The target is an anti-sigma factor antagonist from Saccharopolyspora, or possibly one domain of it. Proteins of this family help switch on genes by tying up the anti-sigma factors that hold sigma factors back.

Target sequence: MILANTGNSDRTAQHRRHPAGPPRHRTIAPPRDAGEPITGTPAHTRSLRLSVQRPDPGVVVVRVGGEIDLSSAPRLAELVRQRLTAATLRAVVLDLSEVTFFGSAGLELLLHAQRRAEGRRTPLYVVFGTGAVHRLIRLTGLTDRFTSRDTATEAVAAIRHHHG

The starting design is a minibinder of 63 residues.

Starting design: MPEYLEVFYKGGKRLKAFLYFEDGSKRELSEEEFQEKIAEFRKRIANLDSSSLPGFQLRVREI

A model of the two together, with the target as the first chain:
């Protein structure tokens, strides 16, 4: 009888019955400076995809694809935090042009990354692309909160031009 | 209380917007209701410190 279960779902914190296999997930190795791709599981084409490239000394491009949601945002946030705390950094480019799902969790990530970049006096360039990220940023009126370029190539060009 | 507002886009056009509630139900918004929810979200975001974002979430899916 299901009635014997304490189905008091009002206690949402207690009601979070995770699947039987709680996090023994294999942590994807941190990206390396040489632009090696970060791969998720092969079975999830919409899974968060991360790669890091270093087109110039001290310039890091983090390329992001797939879905940024409550479950995937922490992995992206940690990667971005790591890159923003690196020594001898000129700039970070966060390329979100291949993101297909974006929400408040991703927005919090961007705002936190912006504040961290400001605290370190490191330029952060954001590439919104033309999809989900662009849509959310426009809907929320935050386009001008970030230094943005249309493409990662243009962001890198701007960094090169700024420093001559 | 709604949990989140999800907005669907395809080919540069907004197709639909739904409010999703904690009990699993959803309700499609009219254009007027959608604009009111977006305006509410914008007001809360104008406070840019580390204060939490609104209690419900905004999500965009490109299909």
């Amino acid at each position: 009888m299901i009635l014997a279960n304490t189905g008091n779902s009002d206690r949402t914190a207690q009601h979070r019955r995770h699947p039987a296999g709680p996090p023994r997930h294999r942590t994807i190795a941190p990206p390396r400076d040489a632009g090696e791709p970060i791969t998720g599981t092969p079975a999830h084409t919409r899974s968060l995809r991360l790669s890091v490239q270093r087109p110039d000394p001290g310039v890091v491009v983090v390329r992001v694809g797939g879905e940024i949601d409550l479950s995937s945002a922490p992995r992206l946030a940690e990667l971005v935090r790591q890159r923003l705390t690196a020594a001898t950094l000129r700039a970070v480019v966060l390329d979100l042009s291949e993101v297909t799902f974006f929400g408040s969790a991703g927005l919090e990530l961007l705002l936190h990354a912006q504040r961290r970049a400001e605290g370190r006096r490191t330029p952060l360039y954001v590439v919104f692309g033309t999809g989900a990220v662009h849509r959310l940023i426009r809907l929320t009126g935050l386009t001008d909160r970030f230094t943005s370029r249309d493409t990662a190539t243009e962001a890198v060009a701007a960094i090169r031009h700024h420093h001559g | 209380m709604p949990e989140y507002l999800e907005v669907f886009y395809k080919g540069g056009k907004r197709l639909k917007a739904f409010l999703y509630f904690e009990d699993g139900s959803k309700r499609e918004l009219s254009e007027e209701e959608f604009q009111e929810k977006i305006a509410e979200f914008r007001k809360r975001i104008a406070n840019l410190d580390s204060s939490s974002l609104p209690g419900f979430q905004l999500r965009v899916r490109e299909i």

Two parts of the binder do most of the touching. Its last strand, strand 4, runs alongside a target strand: Leu58, Val60 and Glu62 pair backbone to backbone with the target's Ser104, Phe102 and Thr100. Its helix lays Phe34, Ile38, Phe41 and Ile45 over the target's Leu139, Thr140 and Leu142. Around this lie charged target residues, among them Glu67, Arg46 and Arg135. A loop carrying Leu53 reaches the target's Ser104 and Glu108.

Nothing here was measured: the structures are computed, and the effect of each edit is inferred from how favorably a structure prediction model rates the interface. Each round edits the best design so far, called the parent.

### Round 1: Lys26His and Glu62Ala

Lys26 sits on strand 3 of the binder and has no steady contact with the target. Glu62, on strand 4, does more: its backbone pairs with the target's Thr100, its side chain rests on Thr100 and Gly131, and its negative charge forms a salt bridge with the target's Arg135. Alanine keeps the backbone but removes the charge.

Predicted affinity holds about level, so the parent stays as it was. The binder shifts a little, Ala62 keeps its pairing with Thr100 and now rests on Gly131 and Ala132, and His26 still touches nothing. The salt bridge is gone at little apparent cost, perhaps because the backbone pairing and close packing remain.

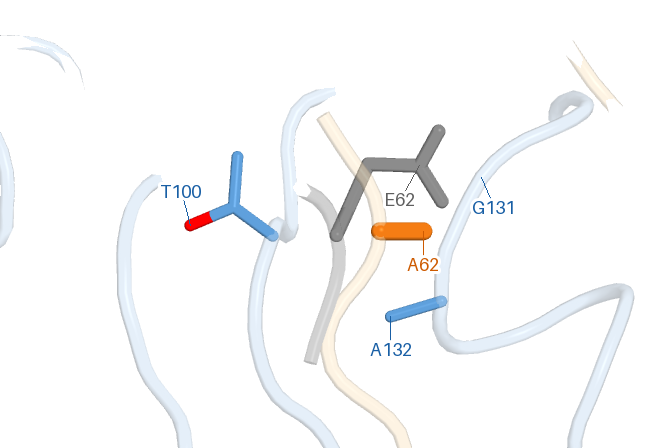
Close-up of Glu62Ala, with the old side chain in gray, the new one in orange and the target's Thr100, Gly131 and Ala132 in blue. Throughout, dashed lines are the polar contacts of just the one model drawn; some don't hold up in repeat predictions, and the text doesn't count them.

### Round 2: Phe41Tyr and Leu58Tyr

Both edits put a tyrosine where the binder has a greasy side chain. Phe41, on the helix, packs against the target's Thr140. Leu58, on strand 4, packs against Leu136 while its backbone bonds to Ser104.

The pair comes out far behind in the prediction, and the parent is kept. The model no longer settles on a clear pose, so no new contacts can be read. One possible reason is that Tyr58 is too bulky and too polar for the place where a leucine met Leu136, but the round cannot separate the two edits.

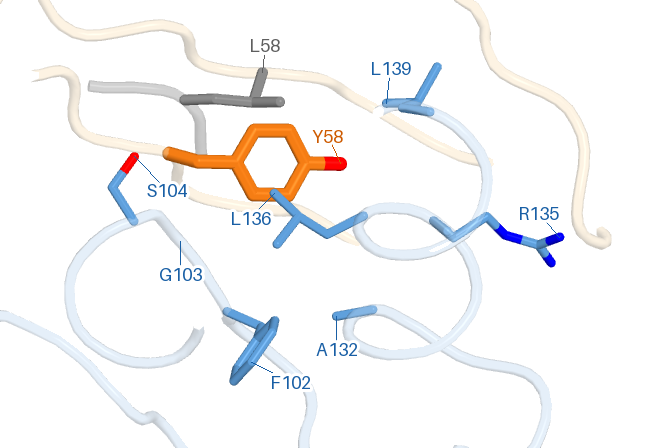
Close-up of Leu58Tyr, with the target's Phe102, Gly103, Ser104, Ala132, Arg135, Leu136 and Leu139.

### Round 3: Phe34Leu and Arg42Tyr

Phe34 lies on the helix against the target's Leu139. Arg42, two turns further along, uses its side chain to hydrogen-bond the target's backbone at Arg138 and Leu139, and also packs on Thr140. The edits trade a ring for a smaller greasy group, and a long charged chain for a ring.

Predicted affinity falls sharply and the parent stands. Again the pose is too uncertain to give contacts. Tyr42 may not replace the bonds arginine made, and Leu34 offers less surface to Leu139; either could contribute.

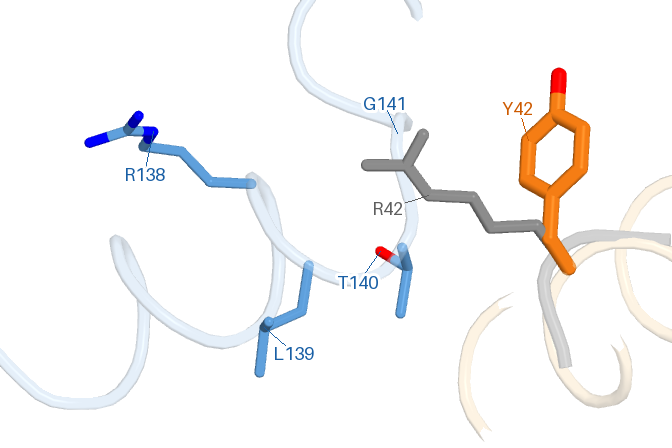
Close-up of Arg42Tyr, with the target's Arg138, Leu139, Thr140 and Gly141.

### Round 4: Phe34Ala and Leu58Val

Here Phe34, the ring against the target's Leu139, is cut back to a single methyl group. Leu58, which packs on Leu136 and bonds to Ser104 through its backbone, becomes the slightly shorter valine.

This variant comes out behind, though not by the widest of margins, and the parent does not change. Val58 keeps all the contacts of Leu58, while Ala34 loses its hold on the target. The likelier cause is therefore the missing ring at 34, since alanine is too small to cover Leu139.

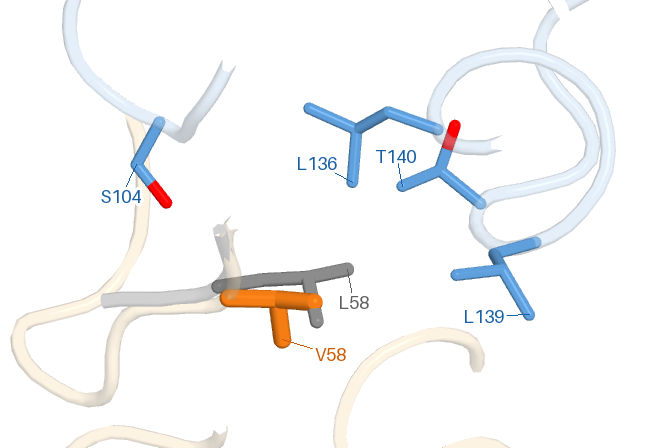
Close-up of Leu58Val, with the target's Ser104, Leu136, Leu139 and Thr140.

### Round 5: Arg61Asn and Glu62Phe

These neighbors on strand 4 both carry charge. Arg61 forms a salt bridge with the target's Glu67 and packs on Phe101, although the target's Arg46, also positive, is close by. Glu62 bridges to Arg135 and rests on Thr100 and Gly131. Both charges disappear, one into a short polar side chain and the other into a large ring.

In the prediction the pair lands far behind, leaving the parent in place. There is no trustworthy pose to inspect. Losing both charged partnerships at once is a reasonable suspect, with the bulk of Phe62 as another.

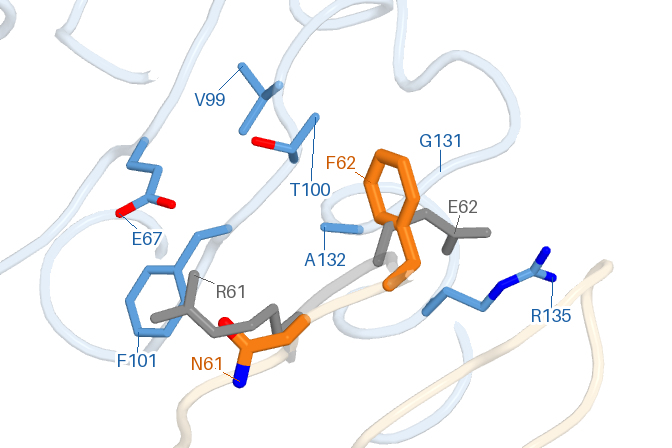
Close-up of Glu62Phe and Arg61Asn, with the target's Glu67, Val99, Thr100, Phe101, Gly131, Ala132 and Arg135.

### Round 6: Leu53Phe and Pro54Lys

Both positions are in the loop before strand 4. Leu53 packs on the target's Ser104 and Glu108; Pro54 has no steady contact. The first edit enlarges a greasy side chain, and the second swaps a rigid residue for a flexible, positively charged one.

Predicted affinity rises, and both edits carry forward into a new parent. The binder shifts: Phe53 now packs on Glu108, Lys54 still touches nothing steadily, and the binder's Leu48 gains a contact with the target's Leu111. The larger ring may help by filling more space beside this target helix, though the share owed to Lys54 is unknown.

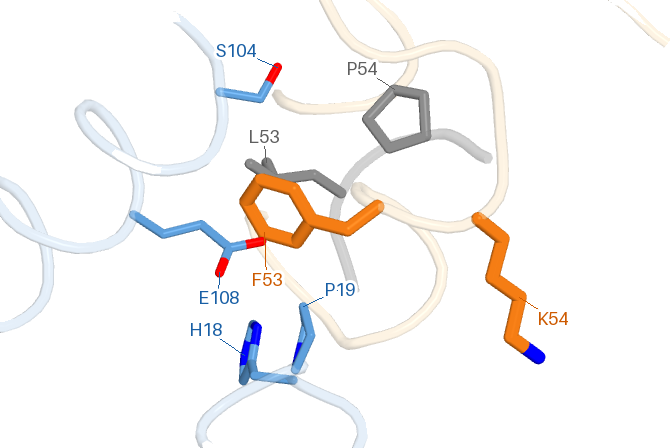
Close-up of Leu53Phe and Pro54Lys, with the target's His18, Pro19, Ser104 and Glu108.

### Round 7: Phe41Tyr and Arg42Asn

Phe41Tyr returns, this time beside a different partner. In the parent, Phe41 packs on the target's Thr140. Arg42 also packs there, and its side chain hydrogen-bonds the backbone of Leu139. Asparagine is much shorter and uncharged, but can still hydrogen-bond.

The pair comes out ahead, and both edits join the parent. Tyr41 keeps the packing on Thr140 and adds a hydrogen bond to Ser104, while Asn42 preserves both of arginine's contacts. In exchange, Ile45 loses Leu142 and Gln57 loses a hydrogen bond to Ser104. The tyrosine's hydroxyl, which phenylalanine lacks, plausibly accounts for some of the gain.

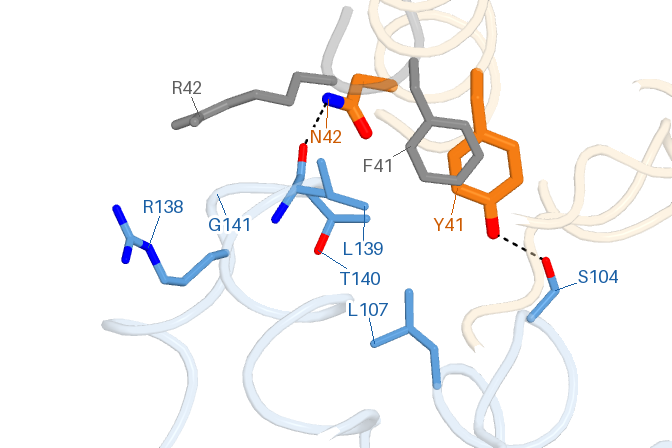
Close-up of Arg42Asn and Phe41Tyr, with the target's Ser104, Leu107, Arg138, Leu139, Thr140 and Gly141.

### Round 8: Asp23Glu and Phe53Val

Asp23 lies in a loop away from the target, and glutamate keeps its charge. Phe53 is now packed among the target's Leu107, Glu108 and Leu111, and valine is a good deal smaller.

Predicted affinity falls, so Phe53 stays. Val53 has no steady contact left, the binder shifts, and the backbone bond from Leu48 to the target's Arg115 is lost, although Gln57 regains its bond to Ser104. Valine is probably too small to reach what the ring covered.

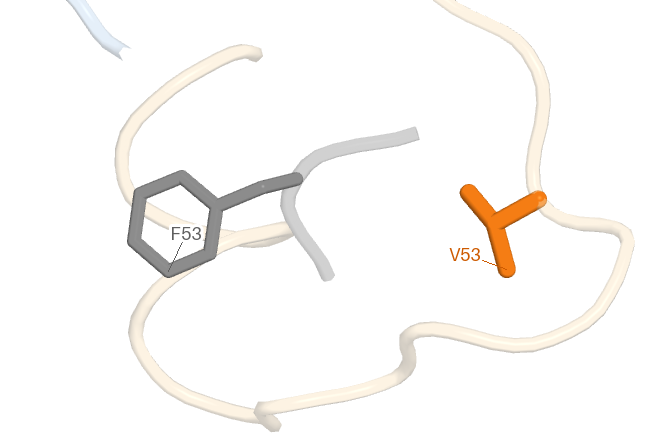
Close-up of Phe53Val, with no target residue close enough to be drawn.

### Round 9: Val7Ile and Ser50Leu

Val7, on strand 1, has no steady target contact. Ser50, in the loop after the helix, only grazes the target's Glu108. Both edits add greasy bulk near the interface.

The result comes out behind, and the parent holds. More is touched than before: Leu50 packs on Glu108 and Ile7 lightly meets Leu139. Extra contact is not always useful contact, and a greasy side chain against a charged glutamate is a poor match, which may be the reason.

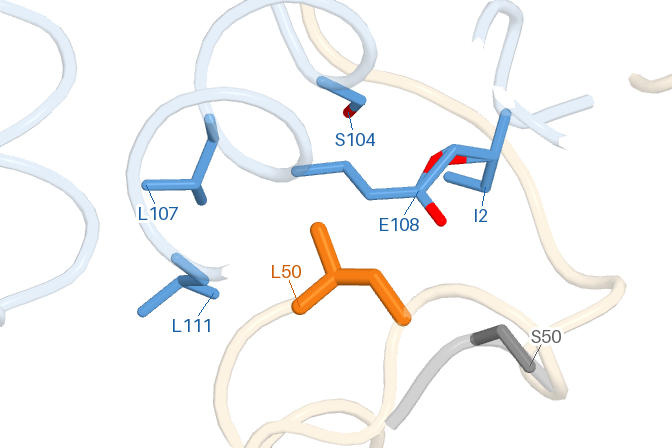
Close-up of Ser50Leu, with the target's Ile2, Ser104, Leu107, Glu108 and Leu111.

### Round 10: Tyr9Met and Ile38Met

Tyr9, on strand 1, lays its ring on the target's Arg135. Ile38, on the helix, packs on Leu139. Both become methionine, which is greasy but long and flexible.

Predicted affinity drops a long way, and the parent is unchanged. No reliable pose emerges. Methionine lacks the ring that sat on Arg135 and the compact branched shape that met Leu139, so either loss could matter.

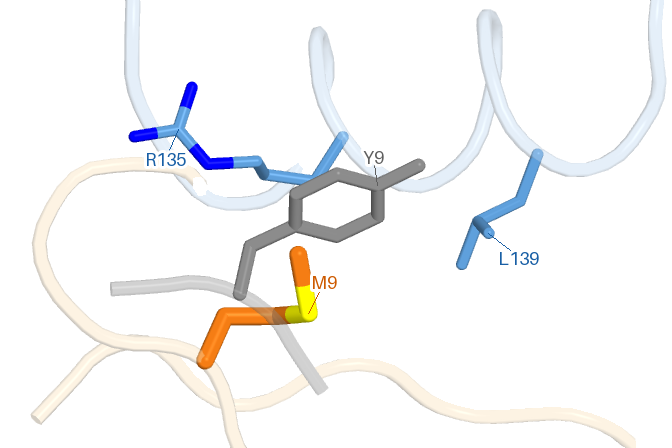
Close-up of Tyr9Met, with the target's Arg135 and Leu139.

### Round 11: Leu58Phe and Glu62Gln

Leu58 still packs on the target's Leu136 with its backbone bonded to Ser104. Glu62 pairs with Thr100, rests on Gly131 and Ala132, and bridges to Arg135. The edits enlarge the first side chain and neutralize the second.

The variant finishes far behind the parent, which stays. Phe58 actually touches more, reaching Leu139 and Thr140 as well as Leu136. But the binder shifts, Ile38 loses Leu139, and Leu48 loses both Leu111 and its bond to Arg115. The larger ring may crowd out its neighbors; Gln62 also gives up the salt bridge.

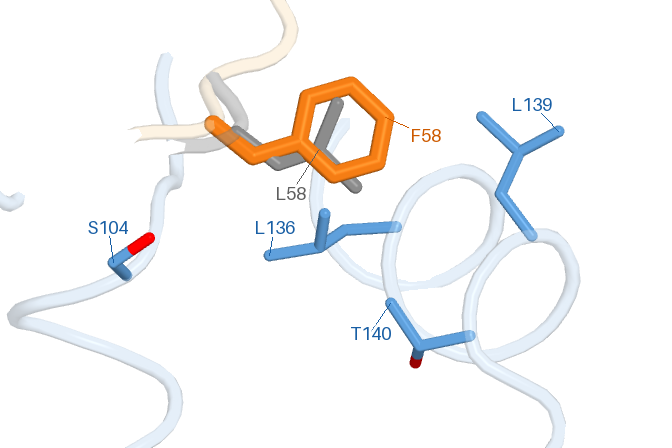
Close-up of Leu58Phe, with the target's Ser104, Leu136, Leu139 and Thr140.

### Round 12: Gln57Leu and Arg61Met

Gln57 packs on the target's Ser104 at the start of strand 4. Arg61 packs on Phe101 and holds its salt bridge with Glu67. Each edit replaces a polar or charged side chain with a greasy one.

The prediction puts this pair far behind, and the parent remains. Met61 still packs on Phe101 but cannot pair with Glu67, and Leu57 hardly meets Ser104. The pose also moves, costing Tyr41 both its contacts. The lost charge pairing is a likely part of the problem, not provably all of it.

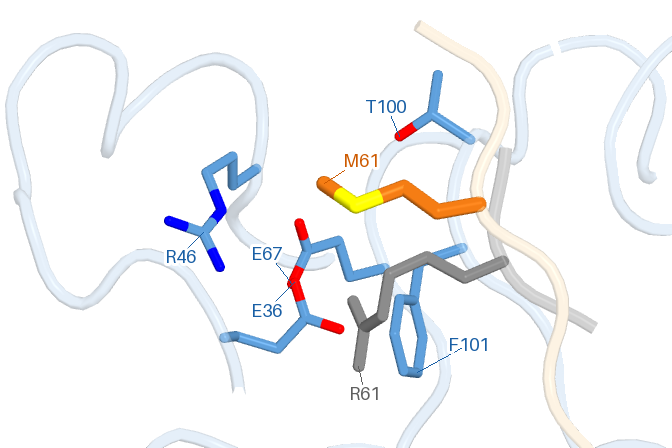
Close-up of Arg61Met, with the target's Glu36, Arg46, Glu67, Thr100 and Phe101.

### Round 13: Arg61Lys and Glu62Asn

Arg61 is again the partner of the target's Glu67, and Glu62 the partner of Arg135. Lysine keeps the positive charge at 61; asparagine drops the negative one at 62.

Predicted affinity falls heavily, and the parent keeps both residues. Lys61 still packs on Phe101 but sits near Arg46 without a salt bridge to Glu67. Asn62 keeps its backbone pairing and packing but not its bridge. A new salt bridge from the binder's Asp49 to Arg115 does not make up for this. Two lost charge pairs are a fair explanation.

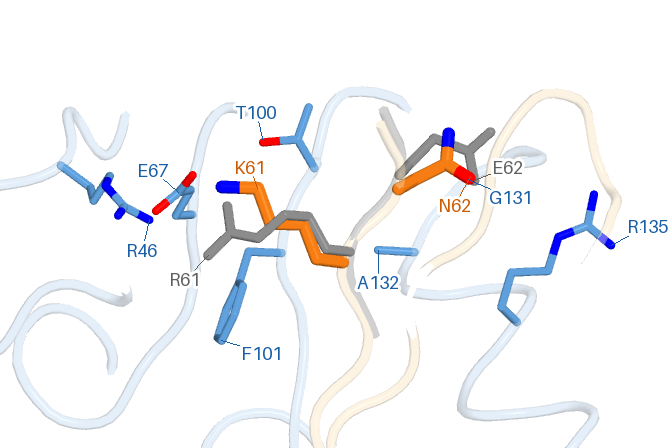
Close-up of Glu62Asn and Arg61Lys, with the target's Arg46, Glu67, Thr100, Phe101, Gly131, Ala132 and Arg135.

### Round 14: Asn47Gln and Leu48Phe

Asn47, just past the helix, has no steady contact. Leu48 beside it packs on the target's Leu111 and Leu142, and its backbone bonds to Arg115. Both side chains grow.

This one comes out far behind, with no change to the parent. Phe48 keeps Leu111 but trades Leu142 and the backbone bond for packing on Arg115, and the binder shifts. The ring is probably too large for the space leucine occupied.

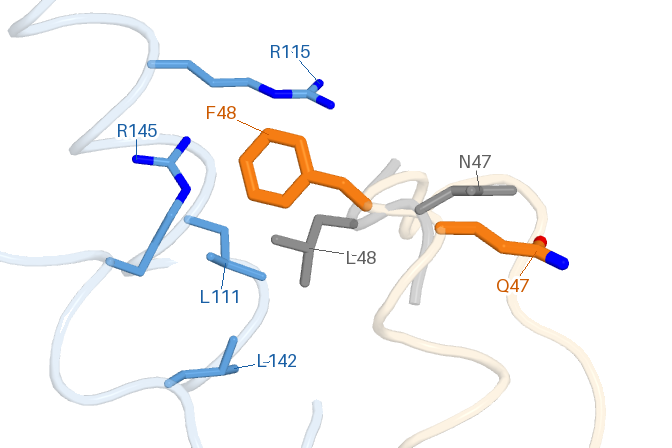
Close-up of Leu48Phe and Asn47Gln, with the target's Leu111, Arg115, Leu142 and Arg145.

### Round 15: Tyr41Trp and Asn42Ser

Tyr41 hydrogen-bonds the target's Ser104 and packs on Thr140. Asn42 bonds to the backbone of Leu139 and also packs on Thr140. Tryptophan is larger; serine is smaller.

Predicted affinity falls by a wide margin, and the parent stands. Trp41 finds no steady contact, while Ser42 keeps its bond but not its packing. Leu48 loses Leu142 and its bond to Arg115 as the pose shifts. Tryptophan's extra size seems a poor fit here.

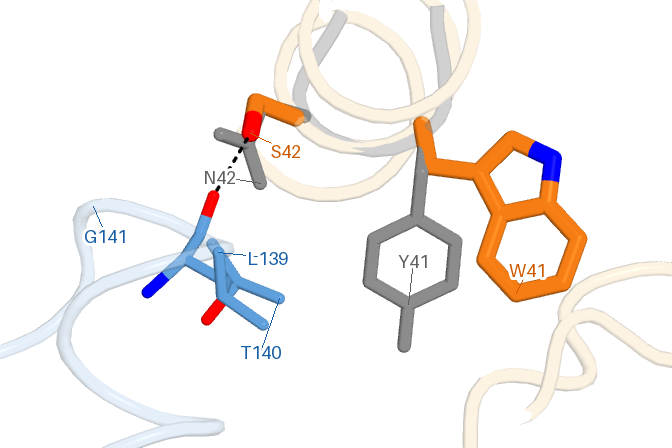
Close-up of Tyr41Trp and Asn42Ser, with the target's Leu139, Thr140 and Gly141.

### Round 16: Phe8Tyr and Asn42Arg

Phe8, on strand 1, has no steady target contact. Asn42 bonds to the backbone of Leu139 and packs on Thr140; the edit restores the arginine of the starting design, now beside Tyr41.

The pair comes out far behind, and the parent is retained. Arg42 keeps asparagine's contacts and adds a bond to the backbone of Arg138, while Ile45 regains Leu142. Only Leu48's bond to Arg115 is lost, so the contacts do not really explain so large a drop.

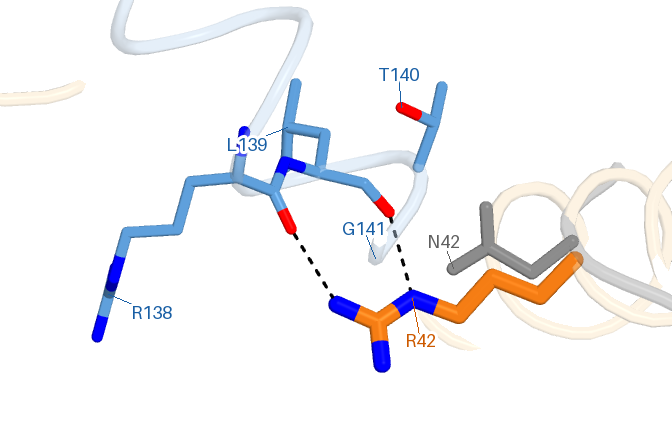
Close-up of Asn42Arg, with the target's Arg138, Leu139, Thr140 and Gly141.

### The final design

The best design is the parent that emerged from round 7. It differs from the start by Phe41Tyr, Arg42Asn, Leu53Phe and Pro54Lys, and its predicted affinity is far higher.

Final design: MPEYLEVFYKGGKRLKAFLYFEDGSKRELSEEEFQEKIAEYNKRIANLDSSSFKGFQLRVREI

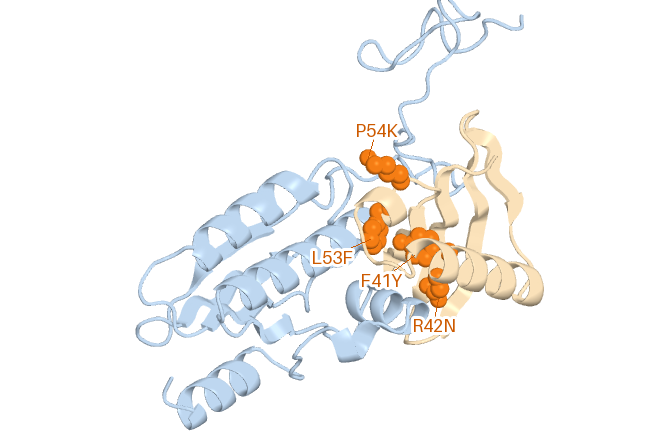
The whole final complex, target in pale blue and binder in pale orange, with the side chains that differ from the start as orange spheres.

### What this target wants from a binder

The predictions favor a strand paired with the target's Thr100 to Ser104 and a helix over Leu139 and Thr140. On the strand, they favor leucine at 58: tyrosine, valine and phenylalanine all came out behind, though always with a second edit. Arginine at 61, facing Glu67, looks worth keeping, since asparagine, methionine and lysine all lost in pairs. Glutamate at 62 is less certain: alanine held level in the starting design, while the larger replacements lost alongside other edits.

On the helix, they favor phenylalanine at 34, tyrosine at 41 and asparagine at 42, a short polar side chain that can reach the target's backbone. In the loops, phenylalanine suits 53 and leucine suits 48. Leu48's bond to Arg115 vanished in many of the losing variants, so it is worth watching.

What to avoid, by the same predictions, is greasy bulk beside Glu108 at position 50, oversized rings at 41, 48 and 58, and trading away charge pairs on the strand. Counting contacts is not enough: several variants touched more of the target and still fell behind.